# Varying a nanobody against a Legionellales DUF1840 domain-containing protein

Target, the DUF1840 domain-containing protein: MITFSSDAYENISYFSDVAKSLLSLMGHSGTVPGAFKAAEVPHALSSLQQGLGQDKNKTSPYPQDNDDESEPQIGLAKRAIPLINMLQAAIKKNCDVMWS

Starting nanobody: QVQLVESGGGLVQAGGSLRLSCAASGSIASFGFAGWYRQAPGKQRELVAAIDLLGTLIYADSVKGRFTLSRDNAKNTVYLQMNSLKPEDTAVYYCNVIKDRPYWGQGTQVTVSS

This is the structural model for those sequences.
Amino acid sequence: MITFSSDAYENISYFSDVAKSLLSLMGHSGTVPGAFKAAEVPHALSSLQQGLGQDKNKTSPYPQDNDDESEPQIGLAKRAIPLINMLQAAIKKNCDVMWS
Amino acid sequence: QVQLVESGGGLVQAGGSLRLSCAASGSIASFGFAGWYRQAPGKQRELVAAIDLLGTLIYADSVKGRFTLSRDNAKNTVYLQMNSLKPEDTAVYYCNVIKDRPYWGQGTQVTVSS
Repeated sequence: MITFSSDAYENISYFSDVAKSLLSLMGHSGTVPGAFKAAEVPHALSSLQQGLGQDKNKTSPYPQDNDDESEPQIGLAKRAIPLINMLQAAIKKNCDVMWS
Repeated sequence: QVQLVESGGGLVQAGGSLRLSCAASGSIASFGFAGWYRQAPGKQRELVAAIDLLGTLIYADSVKGRFTLSRDNAKNTVYLQMNSLKPEDTAVYYCNVIKDRPYWGQGTQVTVSS
């Protein structure tokens, strides 16, 4: 379990594999513990959303019968919603985002 | 590469309005994050308003209800409509756009006198 925290939002915990996938999309190596400084959070959010846009399957679930492959991508975007909310709140309040 | 041209700043009386514009080179549809920050002398730069890739608008509490962020995709321009201006809104306002990396305008001065 890896827990994201910010003064702007409630703590959010993920299983380690999910958290590291999200960190990778945010442009981070995935080392634990870590942080984005408040000034870095907009770029992290933008990178995450760009990566999830590709994972959102502009190609809906129709193209493949490979459920595992499609479902993890769709599931990651849905699982990311609380973290996106934290990043947006941190931008609004000018707060760091940390994880451990 | 993205280049940003800010305009619309100036001097205005308290209670007045200004509209800031930020014209971007390149397609605005490729922006993942766009918005405005401000910095008053001796203070940290702070968010004013932004829009993220999903279209979510983010406003600082101090400006919510008074300022409105909008985009014109045909003109590659982001606008900040500032109404009910207060002396506390006096600052240099910076356009920020994030694509592959953050890009910043050079800043435009807004001065609100009483």

The structures and binding effects described here, however plausible, were computed and not measured.

## The CDR3 contact with target His43

The first variant carried Pro102→Tyr in the binder's CDR3 loop (numbering is sequential along each chain). Against the starting design, which served as the baseline, the predicted advantage in binding went to the baseline. Proline had rested against target His43. Tyrosine kept that contact and added hydrogen bonds to the backbone of target Ala39 and His43. These gains did not explain the result, though proline's rigid ring may have helped to shape the loop. Pro102 stayed.

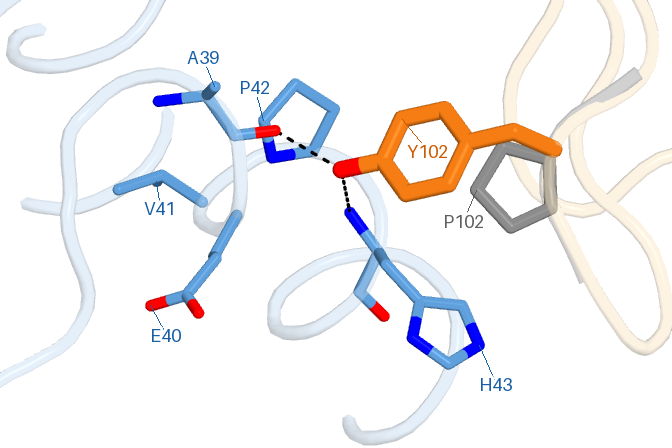
Pro102→Tyr beside target Ala39 through His43, with the old side chain in gray, the new one in orange and the target's residues in blue. In every panel, a dashed line is a polar contact in that particular model; the discussion ignores those that don't recur across predictions.

## CDR2 around target Gln49 and Lys92

One would have expected the Leu53→Gly variant to bind the target about as tightly as the baseline. Leucine had lain against target Gln49 and Gln50. Glycine gave up that packing but preserved the backbone hydrogen bond to Gln49, while binder Asp52 gained a contact with target Leu45. The surviving bond and the new contact may have made the side chain dispensable. The change was not adopted.

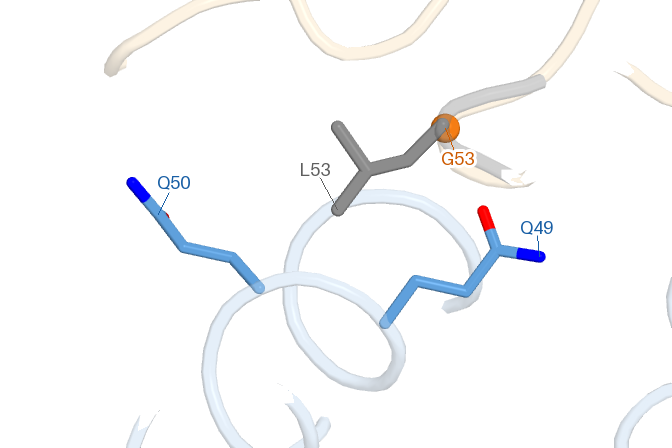
Leu53→Gly with target Gln49 and Gln50.

The Leu54→Glu variant's predicted grip on the target was far looser than before. Leucine had only grazed target Gln49, yet with glutamate the binder could not be placed reliably on the target. Losing so light a contact seemed too small a cause. A further negative charge near binder Asp52, costly to strip of water, may have been the difficulty. Leucine was retained.

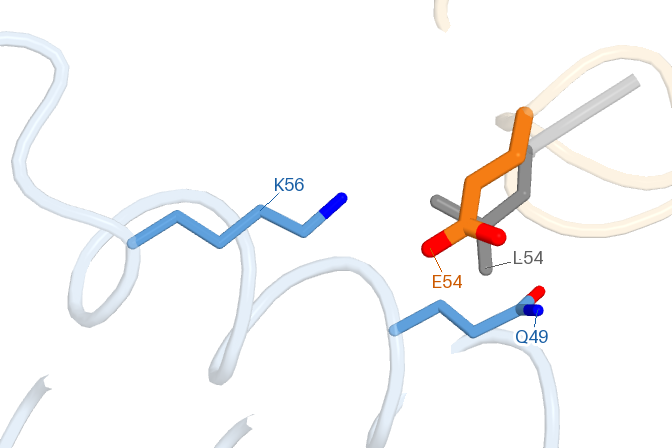
Leu54→Glu laid onto the baseline's pose, with target Gln49 and Lys56.

Asp52→Gly, when placed in the baseline, shifted modelled binding sharply for the worse. Aspartate had formed hydrogen bonds with target Gln49 and Gln88 and also pressed against Gln49. A carboxylate is a good acceptor for glutamine's amide hydrogens, and glycine has nothing to offer in its place. No dependable complex emerged, which suggested that Asp52 anchored the loop. It was kept.

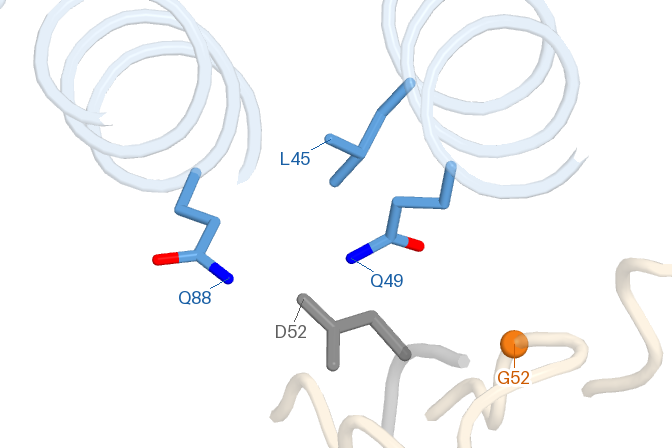
Asp52→Gly with target Leu45, Gln49 and Gln88.

For the Tyr59→Lys variant, the interface was predicted to bind worse. Both the old and new CDR2 residues merely brushed target Lys92. Binder Lys64 no longer sat close to that lysine, which should have eased repulsion, so the contacts left the decline unexplained. Adding a positive charge in the neighborhood of target Lys92 and Lys93 was one possible cause. The baseline stood.

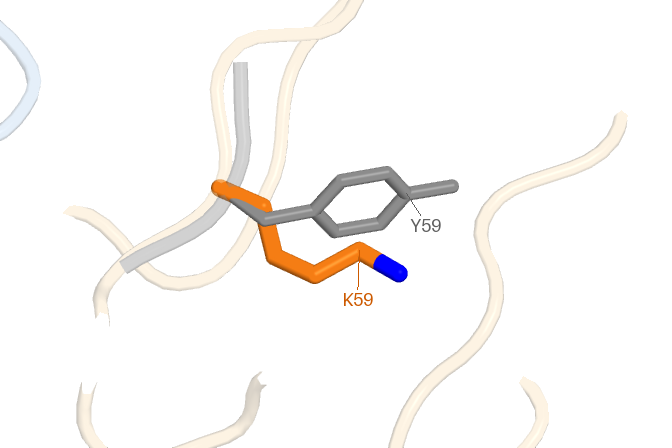
Tyr59→Lys, with no target residue near enough to be drawn.

## The loops along the target helix from Pro42 to Gln50

The Gly32→Pro variant's computed affinity for the target was roughly maintained. In CDR1, glycine had made only glancing contact with target Ser46, Gln49 and Gln50, whereas proline settled against Gln50. Its ring cannot form hydrogen bonds with these polar side chains, which may be why the closer fit brought no clear benefit. Glycine remained in the baseline.

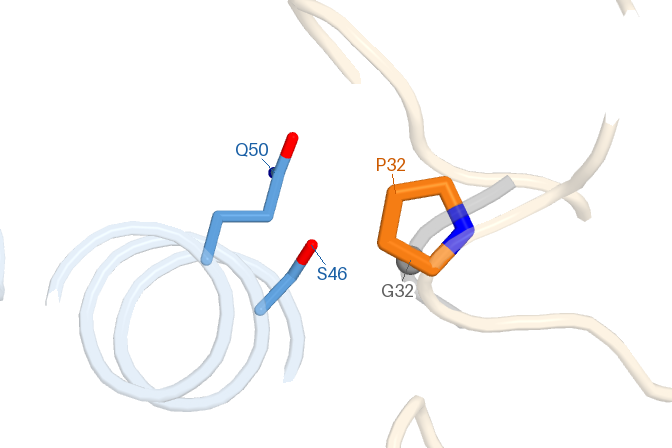
Gly32→Pro with target Ser46 and Gln50.

With Asp52→Gln set against the baseline, the predicted advantage lay heavily with the baseline. The variant had no trustworthy binding arrangement, and it was dropped. Glutamine can form hydrogen bonds, but it is neutral and one carbon longer than aspartate. The links to target Gln49 and Gln88 therefore seemed to depend on aspartate's reach, its charge or both.

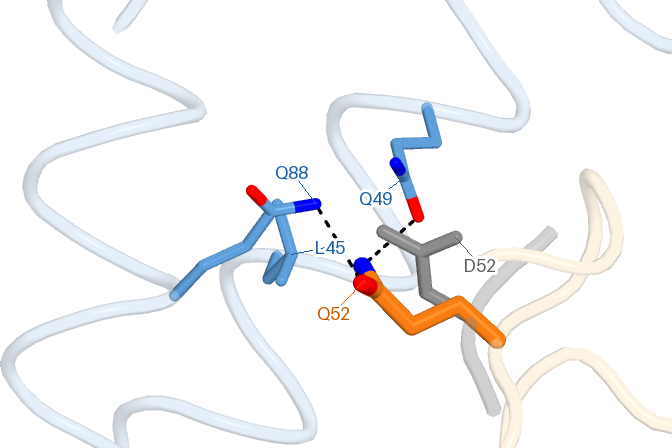
Asp52→Gln with target Leu45, Gln49 and Gln88.

The Ile98→Val variant was expected to bind about as tightly as the baseline. In CDR3, isoleucine had leaned on target Pro42, His43 and Ser46. Valine, similarly branched but one carbon smaller, still met His43 and Ser46 while losing Pro42. That extra reach apparently mattered little, perhaps because binder Phe33 also covered Pro42. With nothing gained, isoleucine stayed.

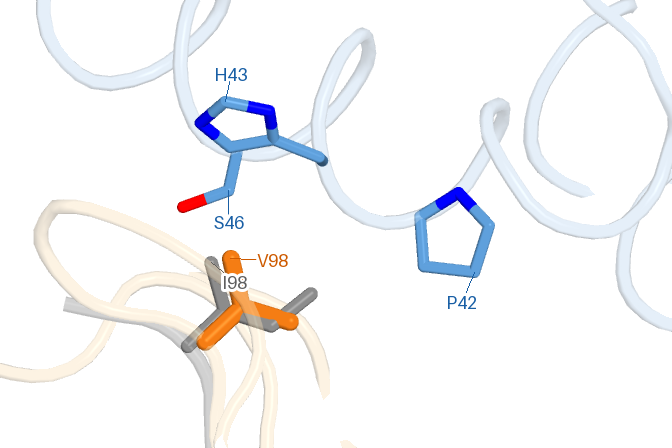
Ile98→Val with target Pro42, His43 and Ser46.

The Arg101→Met variant's modelled hold on the target was much looser than before. This CDR3 arginine had scarcely reached target His43, yet replacing it left the binder without a credible placement. The direct contacts could not account for so large an effect. Arginine may have supported the loop's shape or supplied a useful charge, and it was retained.

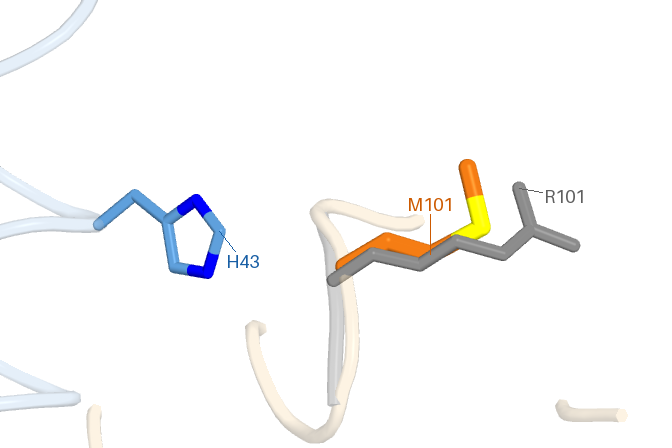
Arg101→Met laid onto the baseline's pose, with target His43.

Introducing Asp52→Tyr into the baseline moved predicted binding in a strongly unfavorable direction. Where aspartate had bridged target Gln49 and Gln88, tyrosine yielded no well-defined complex. A bulky aromatic ring probably fitted poorly in a space suited to a short carboxylate, and its hydroxyl would have sat too far out to restore the same bonds. The change was discarded.

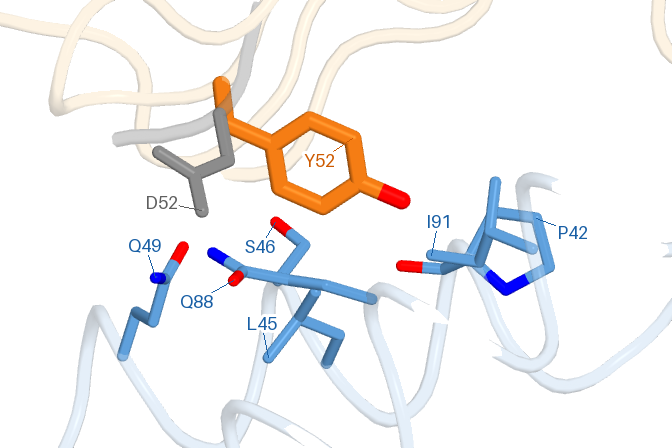
Asp52→Tyr with target Pro42, Leu45, Ser46, Gln49, Gln88 and Ile91.

For the Gly32→Asn variant, the computed interface bound better. In place of glycine's faint contacts, asparagine formed hydrogen bonds with target Ser46 and Gln50 and nestled against Ser46. Its amide can both donate and accept hydrogen bonds, a likely reason it helped where proline had not. Binder Lys64 also ceased to lie near target Lys92, although that had happened without a net benefit in Tyr59→Lys. This variant became the baseline.

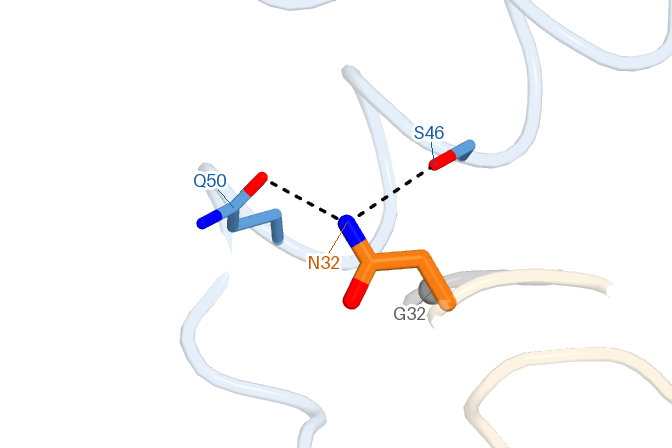
Gly32→Asn with target Ser46 and Gln50.

## The target surface around Ile91 and Lys92

The Tyr59→Gln variant's predicted affinity stayed near that of the new baseline. Like tyrosine, glutamine only skimmed target Lys92. Elsewhere, binder Gln44 gained a hydrogen bond to target Asn94, and binder Ile58 came against target Ile91, without evident benefit. Tolerance of a neutral replacement hinted that lysine's charge had been the earlier problem, although the baselines differed. Tyr59 was kept.

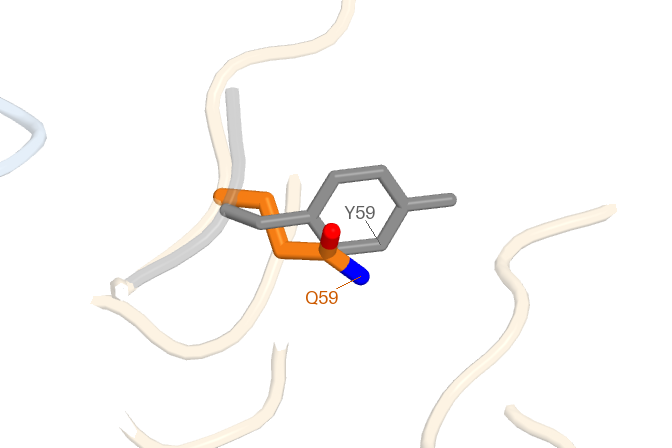
Tyr59→Gln, with no target residue close enough to be shown.

Between Phe33→Gln and the baseline, computed binding favored the baseline by a wide margin. The CDR1 phenylalanine had lain across target Pro42 and Ile91, a nonpolar patch spanning two helices. With glutamine, the binder adopted a different pose, in which residue 33 met target Phe15. A flexible, polar side chain was presumably a poor substitute for the ring on that patch. Phe33 stayed.

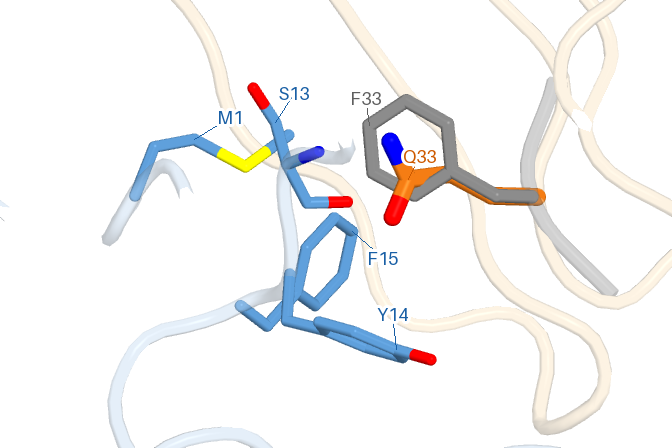
Phe33→Gln with the old binder laid onto the new pose, beside target Met1, Ser13, Tyr14 and Phe15.

One would have expected the Ile58→Lys variant to bind far more weakly than the baseline. This CDR2 isoleucine had rested on target Gln88 and Lys92, whose side chains offer nonpolar carbon beneath their polar tips. The variant could not be positioned with any certainty and was set aside. Lysine probably sacrificed compact packing while bringing a like charge toward target Lys92.

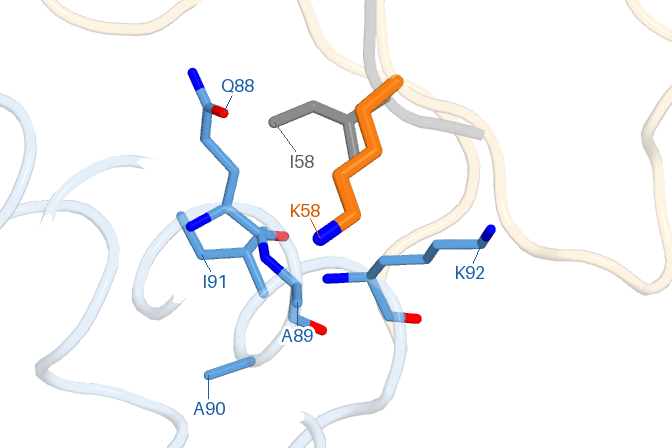
Ile58→Lys laid onto the baseline's pose, with target Gln88 through Lys92.

## CDR2 and the target's glutamines

The Leu54→Tyr variant's predicted grip on the target was tighter than before. In this baseline, leucine sat against target Gln49. Tyrosine preserved that contact and also reached target Ile84 on the other helix. Its large, uncharged ring plausibly covered more nonpolar surface, something the charged glutamate tried earlier was ill suited to do. Tyr54 joined Asn32 in the baseline.

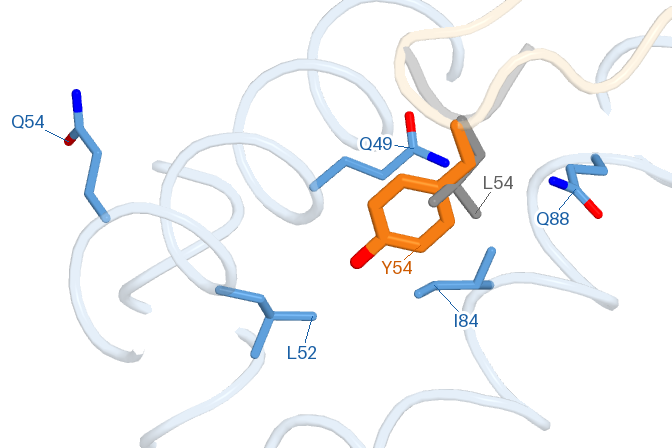
Leu54→Tyr with target Gln49, Leu52, Gln54, Ile84 and Gln88.

Asp52→Thr, when placed in this baseline, shifted computed binding steeply downward. Aspartate had still been bonded to target Gln49 and Gln88, and threonine gave no convincing complex. Though small and polar, threonine is branched and uncharged. Together with glycine, glutamine and tyrosine, it pointed to a specific need for a short carboxylate. Asp52 remained.

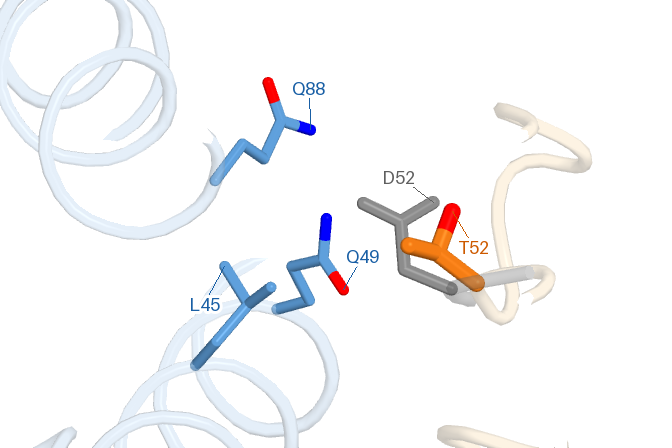
Asp52→Thr laid onto the baseline's pose, with target Leu45, Gln49 and Gln88.

For the Leu53→Thr variant, the modelled interface bound far worse. Threonine kept the backbone hydrogen bond and packing with target Gln49 but lost leucine's contact with target Gln50. That loss alone was an insufficient explanation, since glycine had shed the same contact harmlessly in the starting design. Threonine's branch next to the backbone may have strained the loop, or its hydroxyl may have lacked a partner. Leu53 was kept.

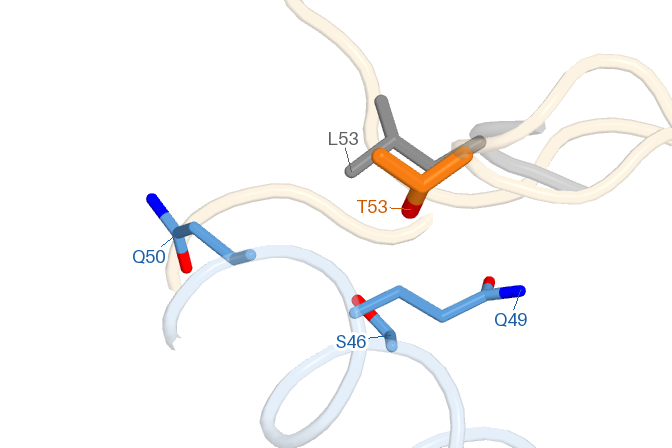
Leu53→Thr with target Ser46, Gln49 and Gln50.

## The interface as a whole

The best design combined Gly32→Asn and Leu54→Tyr and was predicted to bind better than the starting nanobody. Its interface was modelled with confidence. In that model, binder Asn32 retained its hydrogen bond to target Gln50 but not the one to Ser46, making the latter less certain.

Final nanobody: QVQLVESGGGLVQAGGSLRLSCAASGSIASFNFAGWYRQAPGKQRELVAAIDLYGTLIYADSVKGRFTLSRDNAKNTVYLQMNSLKPEDTAVYYCNVIKDRPYWGQGTQVTVSS

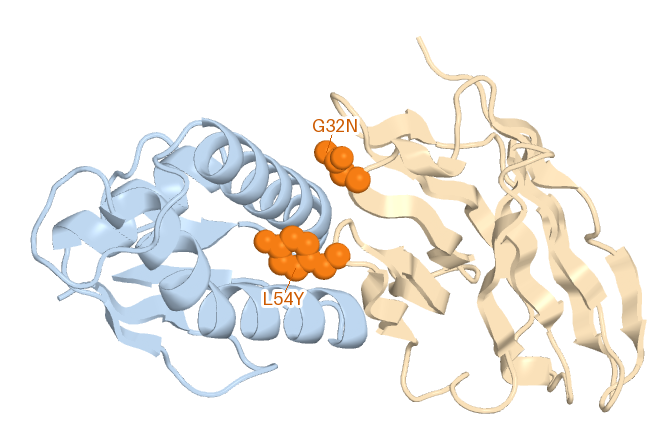
The whole final complex, with the target in pale blue, the binder in pale orange and the side chains that differ from the start as orange spheres.

The predictions favored a binder that spanned two target helices with both polar and nonpolar contacts. Its apparent core was a short carboxylate at position 52 between target Gln49 and Gln88, an aromatic ring at 33 over target Pro42 and Ile91, and a hydrophobic side chain at 58 along target Gln88 and Lys92. Predicted gains came from a small amide at 32 facing target Gln50 and a tyrosine at 54 reaching target Ile84. Binder Leu47 met target Ile91, binder Thr56 met target Gln88, and binder Asp61 formed salt bridges with target Lys92 and Lys93, but these positions were never varied.

The predictions also favored keeping the binder's Arg101 and Pro102, while tolerating proline at 32, glycine at 53, glutamine at 59 and valine at 98 as separate changes. They argued against every tested replacement of Asp52, glutamine at 33, threonine at 53, glutamate at 54, and lysine at 58 or 59, near the target's own lysines.